# Mutating an antibody Fv against a bacterial ferredoxin

Target, a bacterial ferredoxin (residues unprefixed): MAIDKVWRDDDINTCVACKICQSFAPRVFKVFDKMIVMPGVDYDKYENEIREAVESCPTGIIKIEHK

Starting Fv (heavy chain H: and light chain L:, each numbered sequentially): VH: EVQLLESGGGLVQPGGSLRLSCAASGFTFGKHLMSWVRQAPGKGLEWVSAISSNADGTYYADSVKGRFTISRDNSKNTLYLQMNSLRDEDTAVYYCAKLTYHPNTIFISDWGQGTLVTVSS VL: DIQMTQSPSSLSASVGDRVTITCQASQDIQLWANWYQQRPGKAPKLLIFEARKLHTGVPSRFSGSGSGTDFTFTISSLQPEDIATYYCQQLYDIAWTFGQGTKLEIK

Predicted complex (target, then binder):
């Protein structure tokens, strides 16, 4: 399934700046203090990396929505 | 109103040390990434260092690594820069900078007025 | 480090002129370019973030465009108070490098 949206859900938990998501998908996620989802990215290009980041996030704050 | 007031600049000989402070008000200091940016006289802006909101992450320009230490005290709303082993090329106005997160980016939203550090024999 | 190469280094223009400044990143920084104004003797202030977005309170004569490696900053109709040096900055990766600046004078 094509990925339409990726975002940080701050209502669930706070990002702990572990940088695991950046390690999987450095073109999608940036972490200096908390994770930022990069704008203007073709998320389908990084689908596997994004799914690994979602599964590995210790606070479960990374959300995706399919087209 | 966001206010950032730098202090601690002055004249120092090469090899000397200075500690800069930045007193912050008008925002929740402990929720913001903070940075130091410097400007040598007549020259452009140079990023120096940044520190995460809880102080767990510190970042440095290569030109200052091992000599400068950024720190913060969130209970006092104060950012610090300890500068050791100062060199002539460290002569600059040093600005305190507040970072703001936008959903998809980060930017310097506010700057202090700067404090001058002069390193001279 | 990502280098930001700004052009021109200086320029002179008349009130009412359209002014364009460019900035080239040494690698793809997506939309992570910001533009700052520094008036003589003052601290810098943010004008444009995320390559294209106006910061709150910035007059609409200022605009930004571009993505990837090539970024453009424009003043649509130069005003006397726009005398300043303008800087681009990338925040894509540490170190958060600035361009060398463009000094704008009004003739």
């Amino acid at each position: 399934m094509a990925i339409d949206k990726v975002w940080r859900d701050d209502d669930i938990n706070t990002c702990v700046a572990c940088k695991i998501c950046q390690s999987f998908a450095p073109r999608v996620f940036k972490v200096f203090d908390k994770m930022i989802v990069m704008p203007g990215v073709d998320y389908d290009k990084y689908e596997n990396e994004i799914r690994e980041a979602v599964e590995s996030c210790p606070t479960g704050i990374i959300k995706i929505e399919h087209k | 109103e966001v206010q950032l007031l730098e202090s601690g600049g002055g004249l120092v000989q090469p090899g000397g040390s200075l500690r800069l402070s930045c007193a912050a008000s008008g925002f929740t200091f402990g929720k913001h990434l903070m940075s130091w940016v410097r400007q040598a006289p007549g020259k452009g802006l140079e990023w120096v260092s940044a520190i995460s909101s809880n102080a767990d992450g510190t970042y440095y320009a290569d030109s200052v690594k091992g000599r400068f230490t950024i720190s913060r005290d969130n209970s006092k709303n104060t950012l610090y820069l300890q500068m050791n082993s100062l060199r002539d090329e460290d002569t600059a106005v040093y600005y305190c900078a507040k970072l703001t997160y936008h959903p998809n980016t980060i930017f310097i939203s506010d700057w202090g007025q700067g404090t001058l550090v002069t390193v001279s024999s | 480090d990502i280098q930001m190469t700004q052009s021109p280094s200086s320029l002179s223009a008349s009130v009412g002129d359209r002014v364009t400044i460019t900035c080239q990143a040494s690698q793809d920084i997506q939309l992570w370019a910001n533009w700052y104004q520094q008036r003589p003797g003052k601290a810098p202030k943010l004008l444009i973030f995320e390559a294209r977005k106006l910061h709150t309170g910035v007059p609409s004569r200022f605009s930004g465009s571009g993505s990837g490696t090539d970024f453009t900053f424009t003043i649509s109709s130069l005003q006397p108070e726009d005398i300043a040096t303008y800087y681009c900055q990338q925040l894509y990766d540490i170190a958060w490098t600035f361009g060398q600046g463009t000094k704008l004078e009004i003739k």

All structures and changes in binding described here were predicted, and none was measured.

## 1. H:S53R, H:N104G and H:T105S

The binder was modified through H:S53R, H:N104G and H:T105S, and its predicted affinity fell steeply. In the starting design, our first reference, H:S53 in CDR-H2 hydrogen-bonded to D33 through both backbone and hydroxyl. In CDR-H3, H:N104 rested against P39 and H:T105 grazed I36. The mutant could not be placed reliably on the target. Arginine may have been too long for the serine's niche, but the three mutations could not be separated.

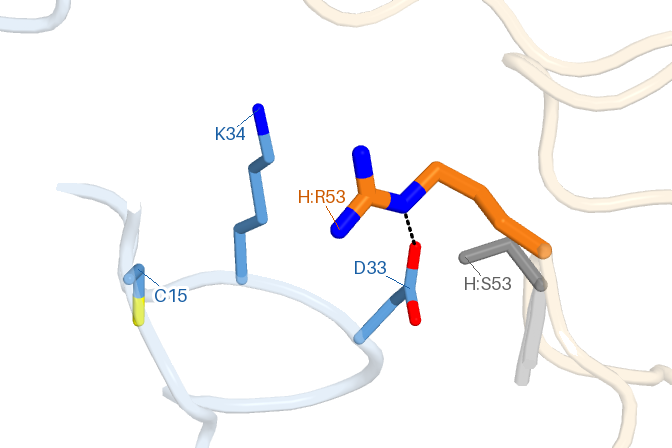
H:S53R near the target's C15, D33 and K34, with the old side chain gray, the new one orange and target residues blue. Each close-up shows one of several predicted models, with close polar atoms joined by dashes; only those that persist from model to model count as bonds in the text.

## 2. L:E50Y and L:Y92F

As a result of L:E50Y and L:Y92F, computed affinity decreased sharply. L:E50 in CDR-L2 had lain against P39, while L:Y92 in CDR-L3 had hydrogen-bonded to R27 and K30 and leaned on K30 and M38. Again no trustworthy binding mode emerged. Phenylalanine lacks the hydroxyl that presumably held R27, though the bulkier, uncharged residue at L:50 could equally have been responsible.

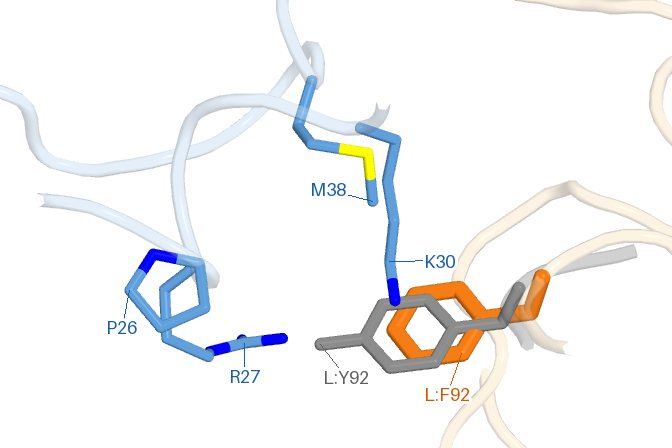
L:Y92F with the target's P26, R27, K30 and M38.

## 3. H:N104D and L:Q30T

Next H:N104D and L:Q30T were examined, and modelled binding was enhanced. In CDR-L1, the glutamine had reached the R27 backbone and touched M38; the shorter threonine hydrogen-bonded to the P39 backbone instead. H:D104 only skimmed I36, V37 and P39. Nearby, H:P103 met R8 and H:Y101 engaged F32, while H:L33 lost touch with D33 and L:W32 with K30. The interface seemed to have resettled, with neither mutation separately creditable. This mutant became the reference.

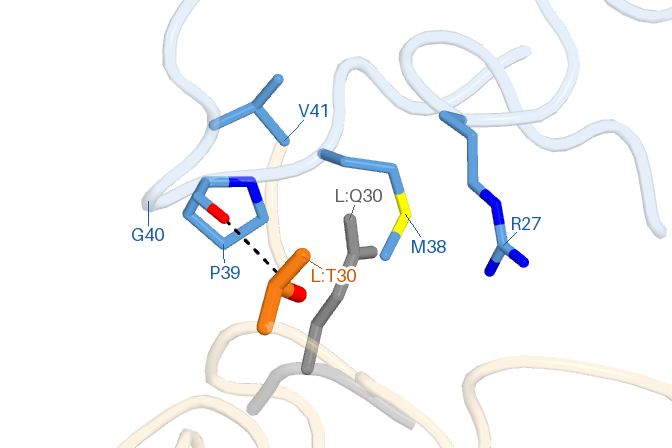
L:Q30T with the target's R27, M38, P39, G40 and V41.

## 4. H:Y101E

Predicted affinity after H:Y101E stood above that of the reference. This CDR-H3 tyrosine had spread across F32, D33, K34 and I36, hydrogen-bonding to the backbone from F32 to K34. Glutamate kept the K34 backbone bond and the I36 contact, and H:L33 regained D33. Yet it also brought a negative charge close to D33, so the contacts did not readily explain the gain. The mutation was carried forward.

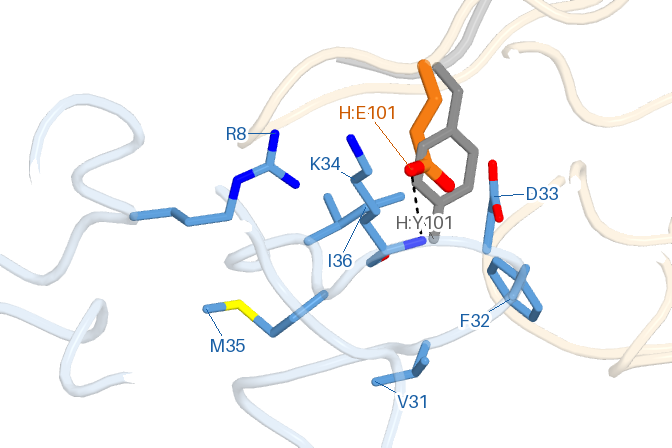
H:Y101E beside the target's R8 and the stretch from V31 to I36.

## 5. H:Y59D

According to the prediction, the H:Y59D mutant bound far worse than the reference. The CDR-H2 tyrosine had lain against F32 and hydrogen-bonded to its backbone and to K19. Aspartate made no lasting contact, and the H:S52 contact with D33 and the H:P103 contact with R8 also disappeared. A short, charged side chain was probably a poor neighbour for F32, with the acidic D33 next in the chain.

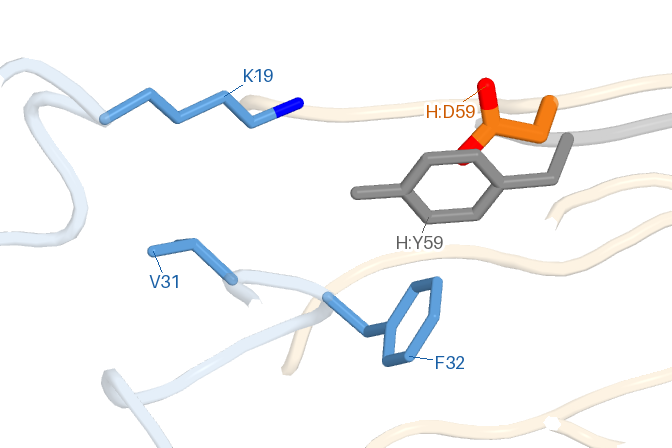
H:Y59D with the target's K19, V31 and F32.

## 6. H:L33F, H:S52G and H:T105V

With H:L33F, H:S52G and H:T105V made, predicted recognition of the target deteriorated badly. Phenylalanine in CDR-H1 touched F32 and D33 just as leucine had, and valine brushed I36 just as threonine had. Glycine all but gave up the serine's contact with D33. Crowding by the ring or a looser CDR-H2 was conceivable, but such modest contact changes hardly accounted for so large a drop.

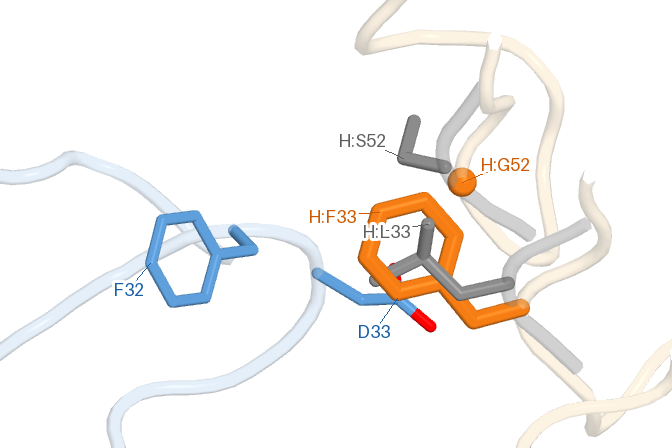
H:L33F and H:S52G with the target's F32 and D33.

## 7. H:E101D and L:L91N

Through H:E101D and L:L91N the binder was altered again, and its computed affinity fell. Aspartate formed a salt bridge with K34 but gave up the glutamate's backbone hydrogen bond and its contact with I36. Position L:91 remained at the fringe of F32, and L:L31 picked up G40. An exposed salt bridge may have been poor compensation for the glutamate's reach, or the polar asparagine may have unsettled CDR-L3.

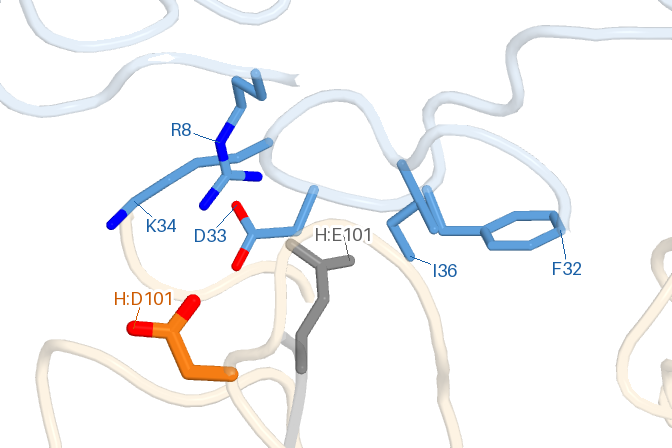
H:E101D with the target's R8, F32, D33, K34 and I36.

## 8. H:D104G

Following H:D104G, predicted affinity decreased. Both residues made only glancing contact with I36, V37 and P39, so the contacts offered no explanation. Glycine may have made CDR-H3 too flexible, or the lost charge may have mattered at longer range.

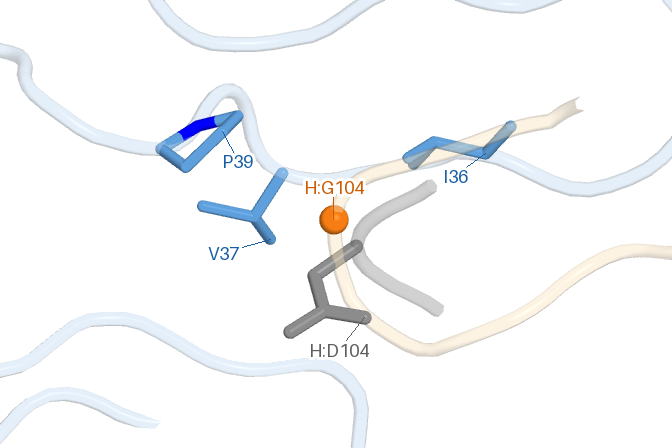
H:D104G with the target's I36, V37 and P39.

## 9. H:S53D, L:Y92T and L:I94Y

Here H:S53D, L:Y92T and L:I94Y were tested, and modelled binding was greatly diminished. H:D53 kept the backbone bond to D33 but replaced the hydroxyl's bond with a like charge. L:T92 still touched M38 and bonded to K30 through its backbone, but lost R27, and the salt bridge from L:D93 to K30 broke. L:Y94 retained F32 and added a hydrogen bond to the V31 backbone. The lost polar pairings and the repulsion at D33 plausibly outweighed that addition.

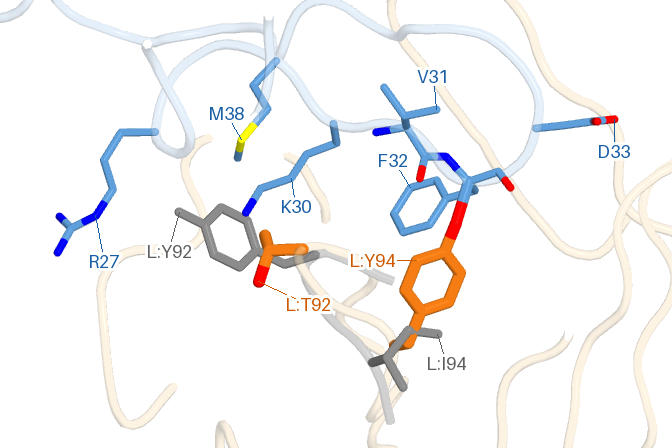
L:Y92T and L:I94Y with the target's R27, K30, V31, F32, D33 and M38.

## 10. H:S52T and H:P103L

After H:S52T and H:P103L, computed affinity lay below that of the reference. Threonine sat against D33 as serine had. Leucine preserved the proline's contact with R8 and its main-chain hydrogen bond with V37, while L:T30 gained M38 and L:W32 regained K30. These contacts did not explain the decline, though a greasy leucine might have been ill suited to the charged surface around R8.

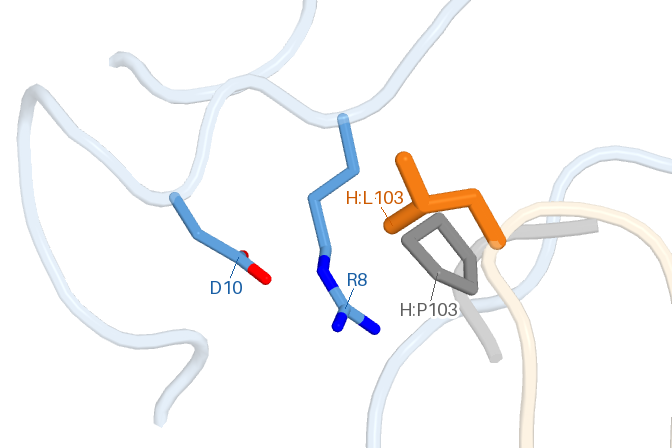
H:P103L with the target's R8 and D10.

## 11. H:T105A and L:D28Y

The mutant carrying H:T105A and L:D28Y was predicted to bind worse than the reference. Alanine, like threonine, scarcely reached I36. The clearer change was in CDR-L1, where L:D28 had formed a salt bridge with R27 and tyrosine merely brushed R27 and G40. Losing that ion pair was the likelier cause, despite renewed contacts from L:W32 and L:Y92 to K30.

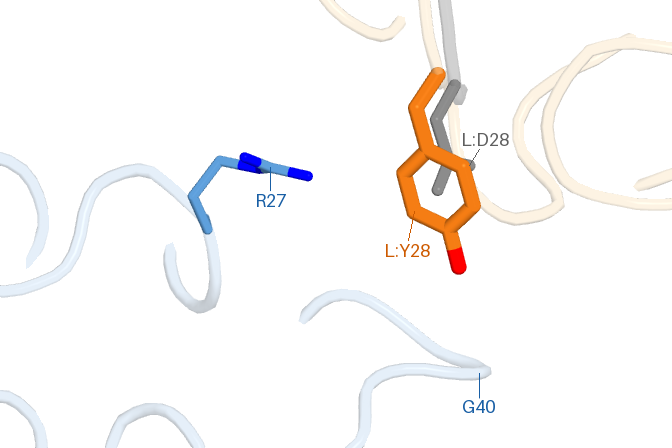
L:D28Y with the target's R27 and G40.

## 12. H:S52T, H:P103K and L:W32M

When H:S52T, H:P103K and L:W32M were introduced, predicted recognition improved. Lysine kept the main-chain bond with V37, added a hydrogen bond to the R8 backbone and lay along R8 and D10, where its long, positively tipped side chain could plausibly complement the aspartate. In CDR-L1, methionine retained the tryptophan's contacts with M38 and P39 but released I36. H:T52 stayed against D33, H:E101 engaged the D33 backbone and H:I106 reached F32. No single mutation could claim the gain, and all three entered the reference.

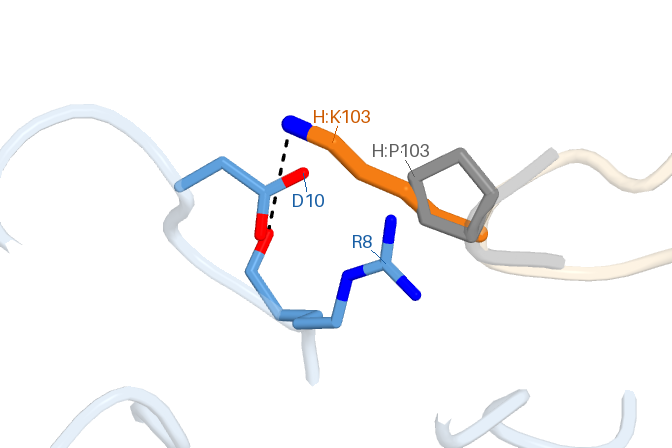
H:P103K with the target's R8 and D10.

## 13. H:T52S and L:W96F

The binder was changed through H:T52S and L:W96F, and its predicted affinity held about steady. Serine still touched D33, and the smaller ring in CDR-L3 still met F32, although H:I106 slipped off that residue. Barring compensation between the two mutations, this suggested that threonine at H:52 had contributed little to the preceding gain. The reference was retained.

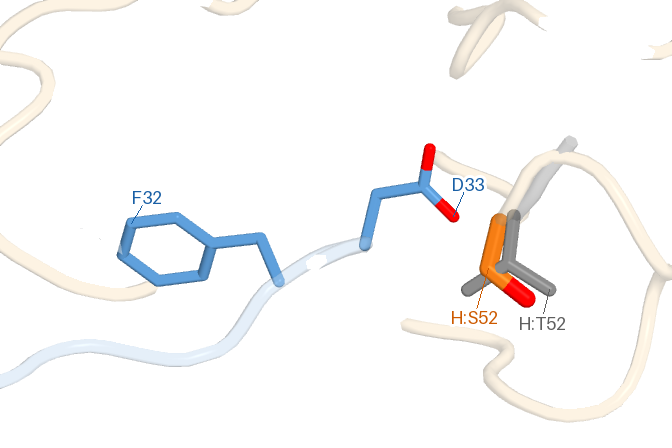
H:T52S with the target's F32 and D33.

## 14. H:Y59Q

As a result of H:Y59Q, computed affinity hardly moved, and the mutation was not kept. Glutamine lost the tyrosine's hydrogen bond and ring contact with F32, and H:T52 drifted from D33. The ring was thus apparently dispensable here. The earlier penalty for aspartate may have reflected its charge or shortness, although that mutant was built on a different reference.

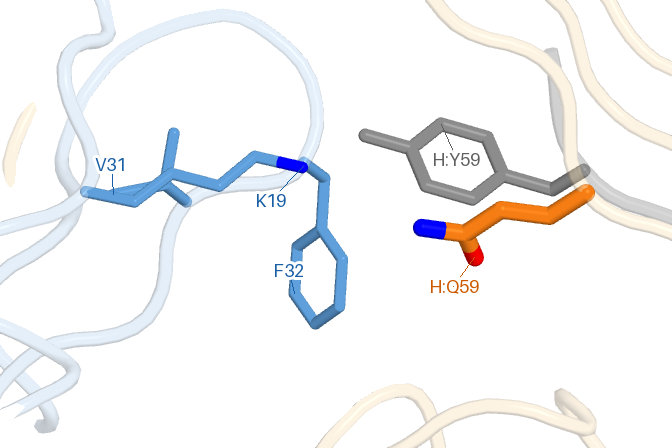
H:Y59Q with the target's K19, V31 and F32.

## 15. H:D104E

H:D104E was examined next, and modelled binding was essentially unaffected. Glutamate skirted I36, V37 and P39 as aspartate had. Set beside the glycine mutant, this suggested that charge, or simply having a side chain, mattered more than exact length. Aspartate stayed.

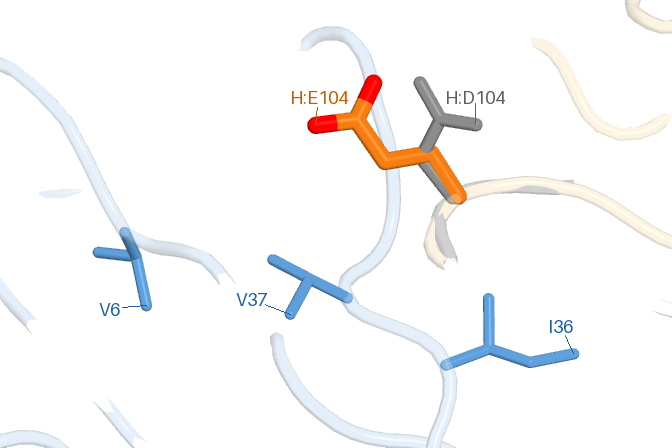
H:D104E with the target's V6, I36 and V37.

## 16. H:H102Y

Predicted affinity after H:H102Y stood roughly level with that of the reference. Neither ring did more than graze I36, as expected of a CDR-H3 position outside the binding surface proper. H:E101 lost some contact with D33 at no evident cost, and histidine was retained.

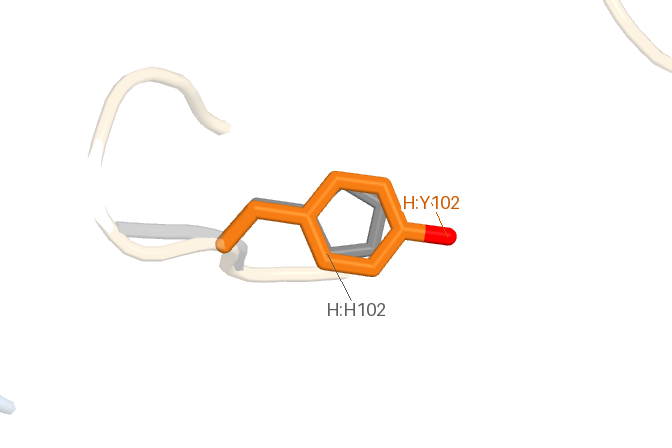
H:H102Y, with no target residue close enough to be drawn.

## 17. H:T105Y

According to the prediction, the H:T105Y mutant bound much like the reference, which was kept. Even tyrosine made only marginal contact with I36, while H:K103 lost D10 and H:I106 lost F32. The extra bulk apparently found nothing useful to fill.

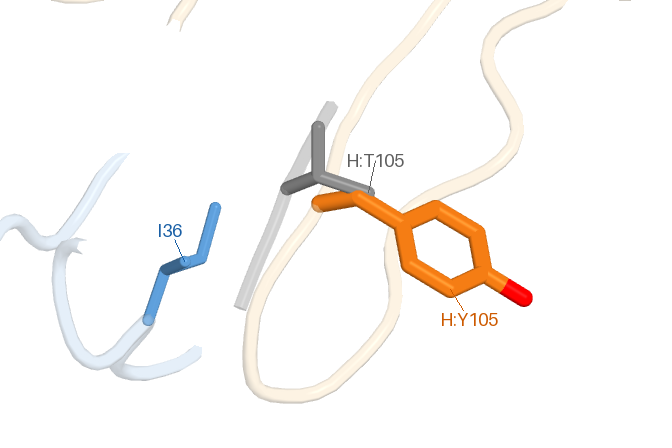
H:T105Y with the target's I36.

## The final design and the target's preferences

The best design was that of mutant 12, carrying H:S52T, H:Y101E, H:P103K, H:N104D, L:Q30T and L:W32M. It had a confidently modelled interface and was predicted to bind far better than the starting Fv.

Final sequence: VH: EVQLLESGGGLVQPGGSLRLSCAASGFTFGKHLMSWVRQAPGKGLEWVSAITSNADGTYYADSVKGRFTISRDNSKNTLYLQMNSLRDEDTAVYYCAKLTEHKDTIFISDWGQGTLVTVSS VL: DIQMTQSPSSLSASVGDRVTITCQASQDITLMANWYQQRPGKAPKLLIFEARKLHTGVPSRFSGSGSGTDFTFTISSLQPEDIATYYCQQLYDIAWTFGQGTKLEIK

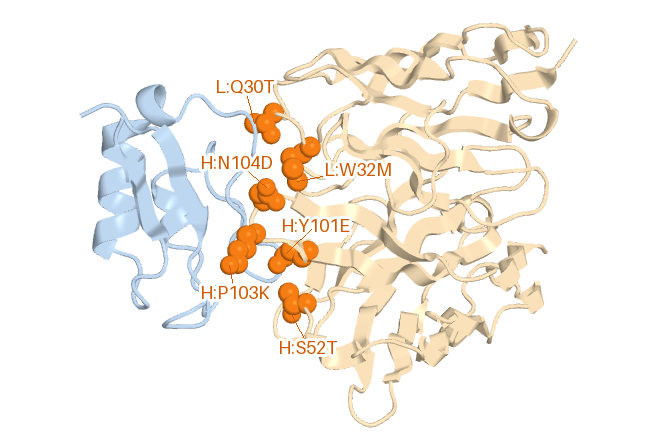
The whole final complex, with the target pale blue, the binder pale orange and side chains differing from the start as orange spheres.

The predictions favored a nonpolar core with matched polar groups around it. H:L33, H:Y59, H:I106, L:I94 and L:W96 surrounded F32, while L:L31, L:M32 and L:E50 covered the stretch from M38 to G40, with L:T30 against V41. D33 was held by small hydroxyl residues at H:52 and H:53. On the basic side, L:D28 paired with R27, L:D93 paired with K30, and L:Y92 spanned both.

In CDR-H3, the favored combination was glutamate at H:101 against the D33 and K34 backbone, lysine at H:103 beside R8 and D10, and an acidic residue at H:104. Of the retained mutations, only H:Y101E was shown to help on its own. There was latitude at H:102 and H:105, and room for glutamine at H:59 and probably phenylalanine at L:96.

The predictions argued most directly against aspartate at H:59 and glycine at H:104. Less certainly, because other mutations came with them, they disfavored charged residues at H:53, leucine at H:103, shortening H:E101, and removing either of the partners of R27, L:D28 and L:Y92.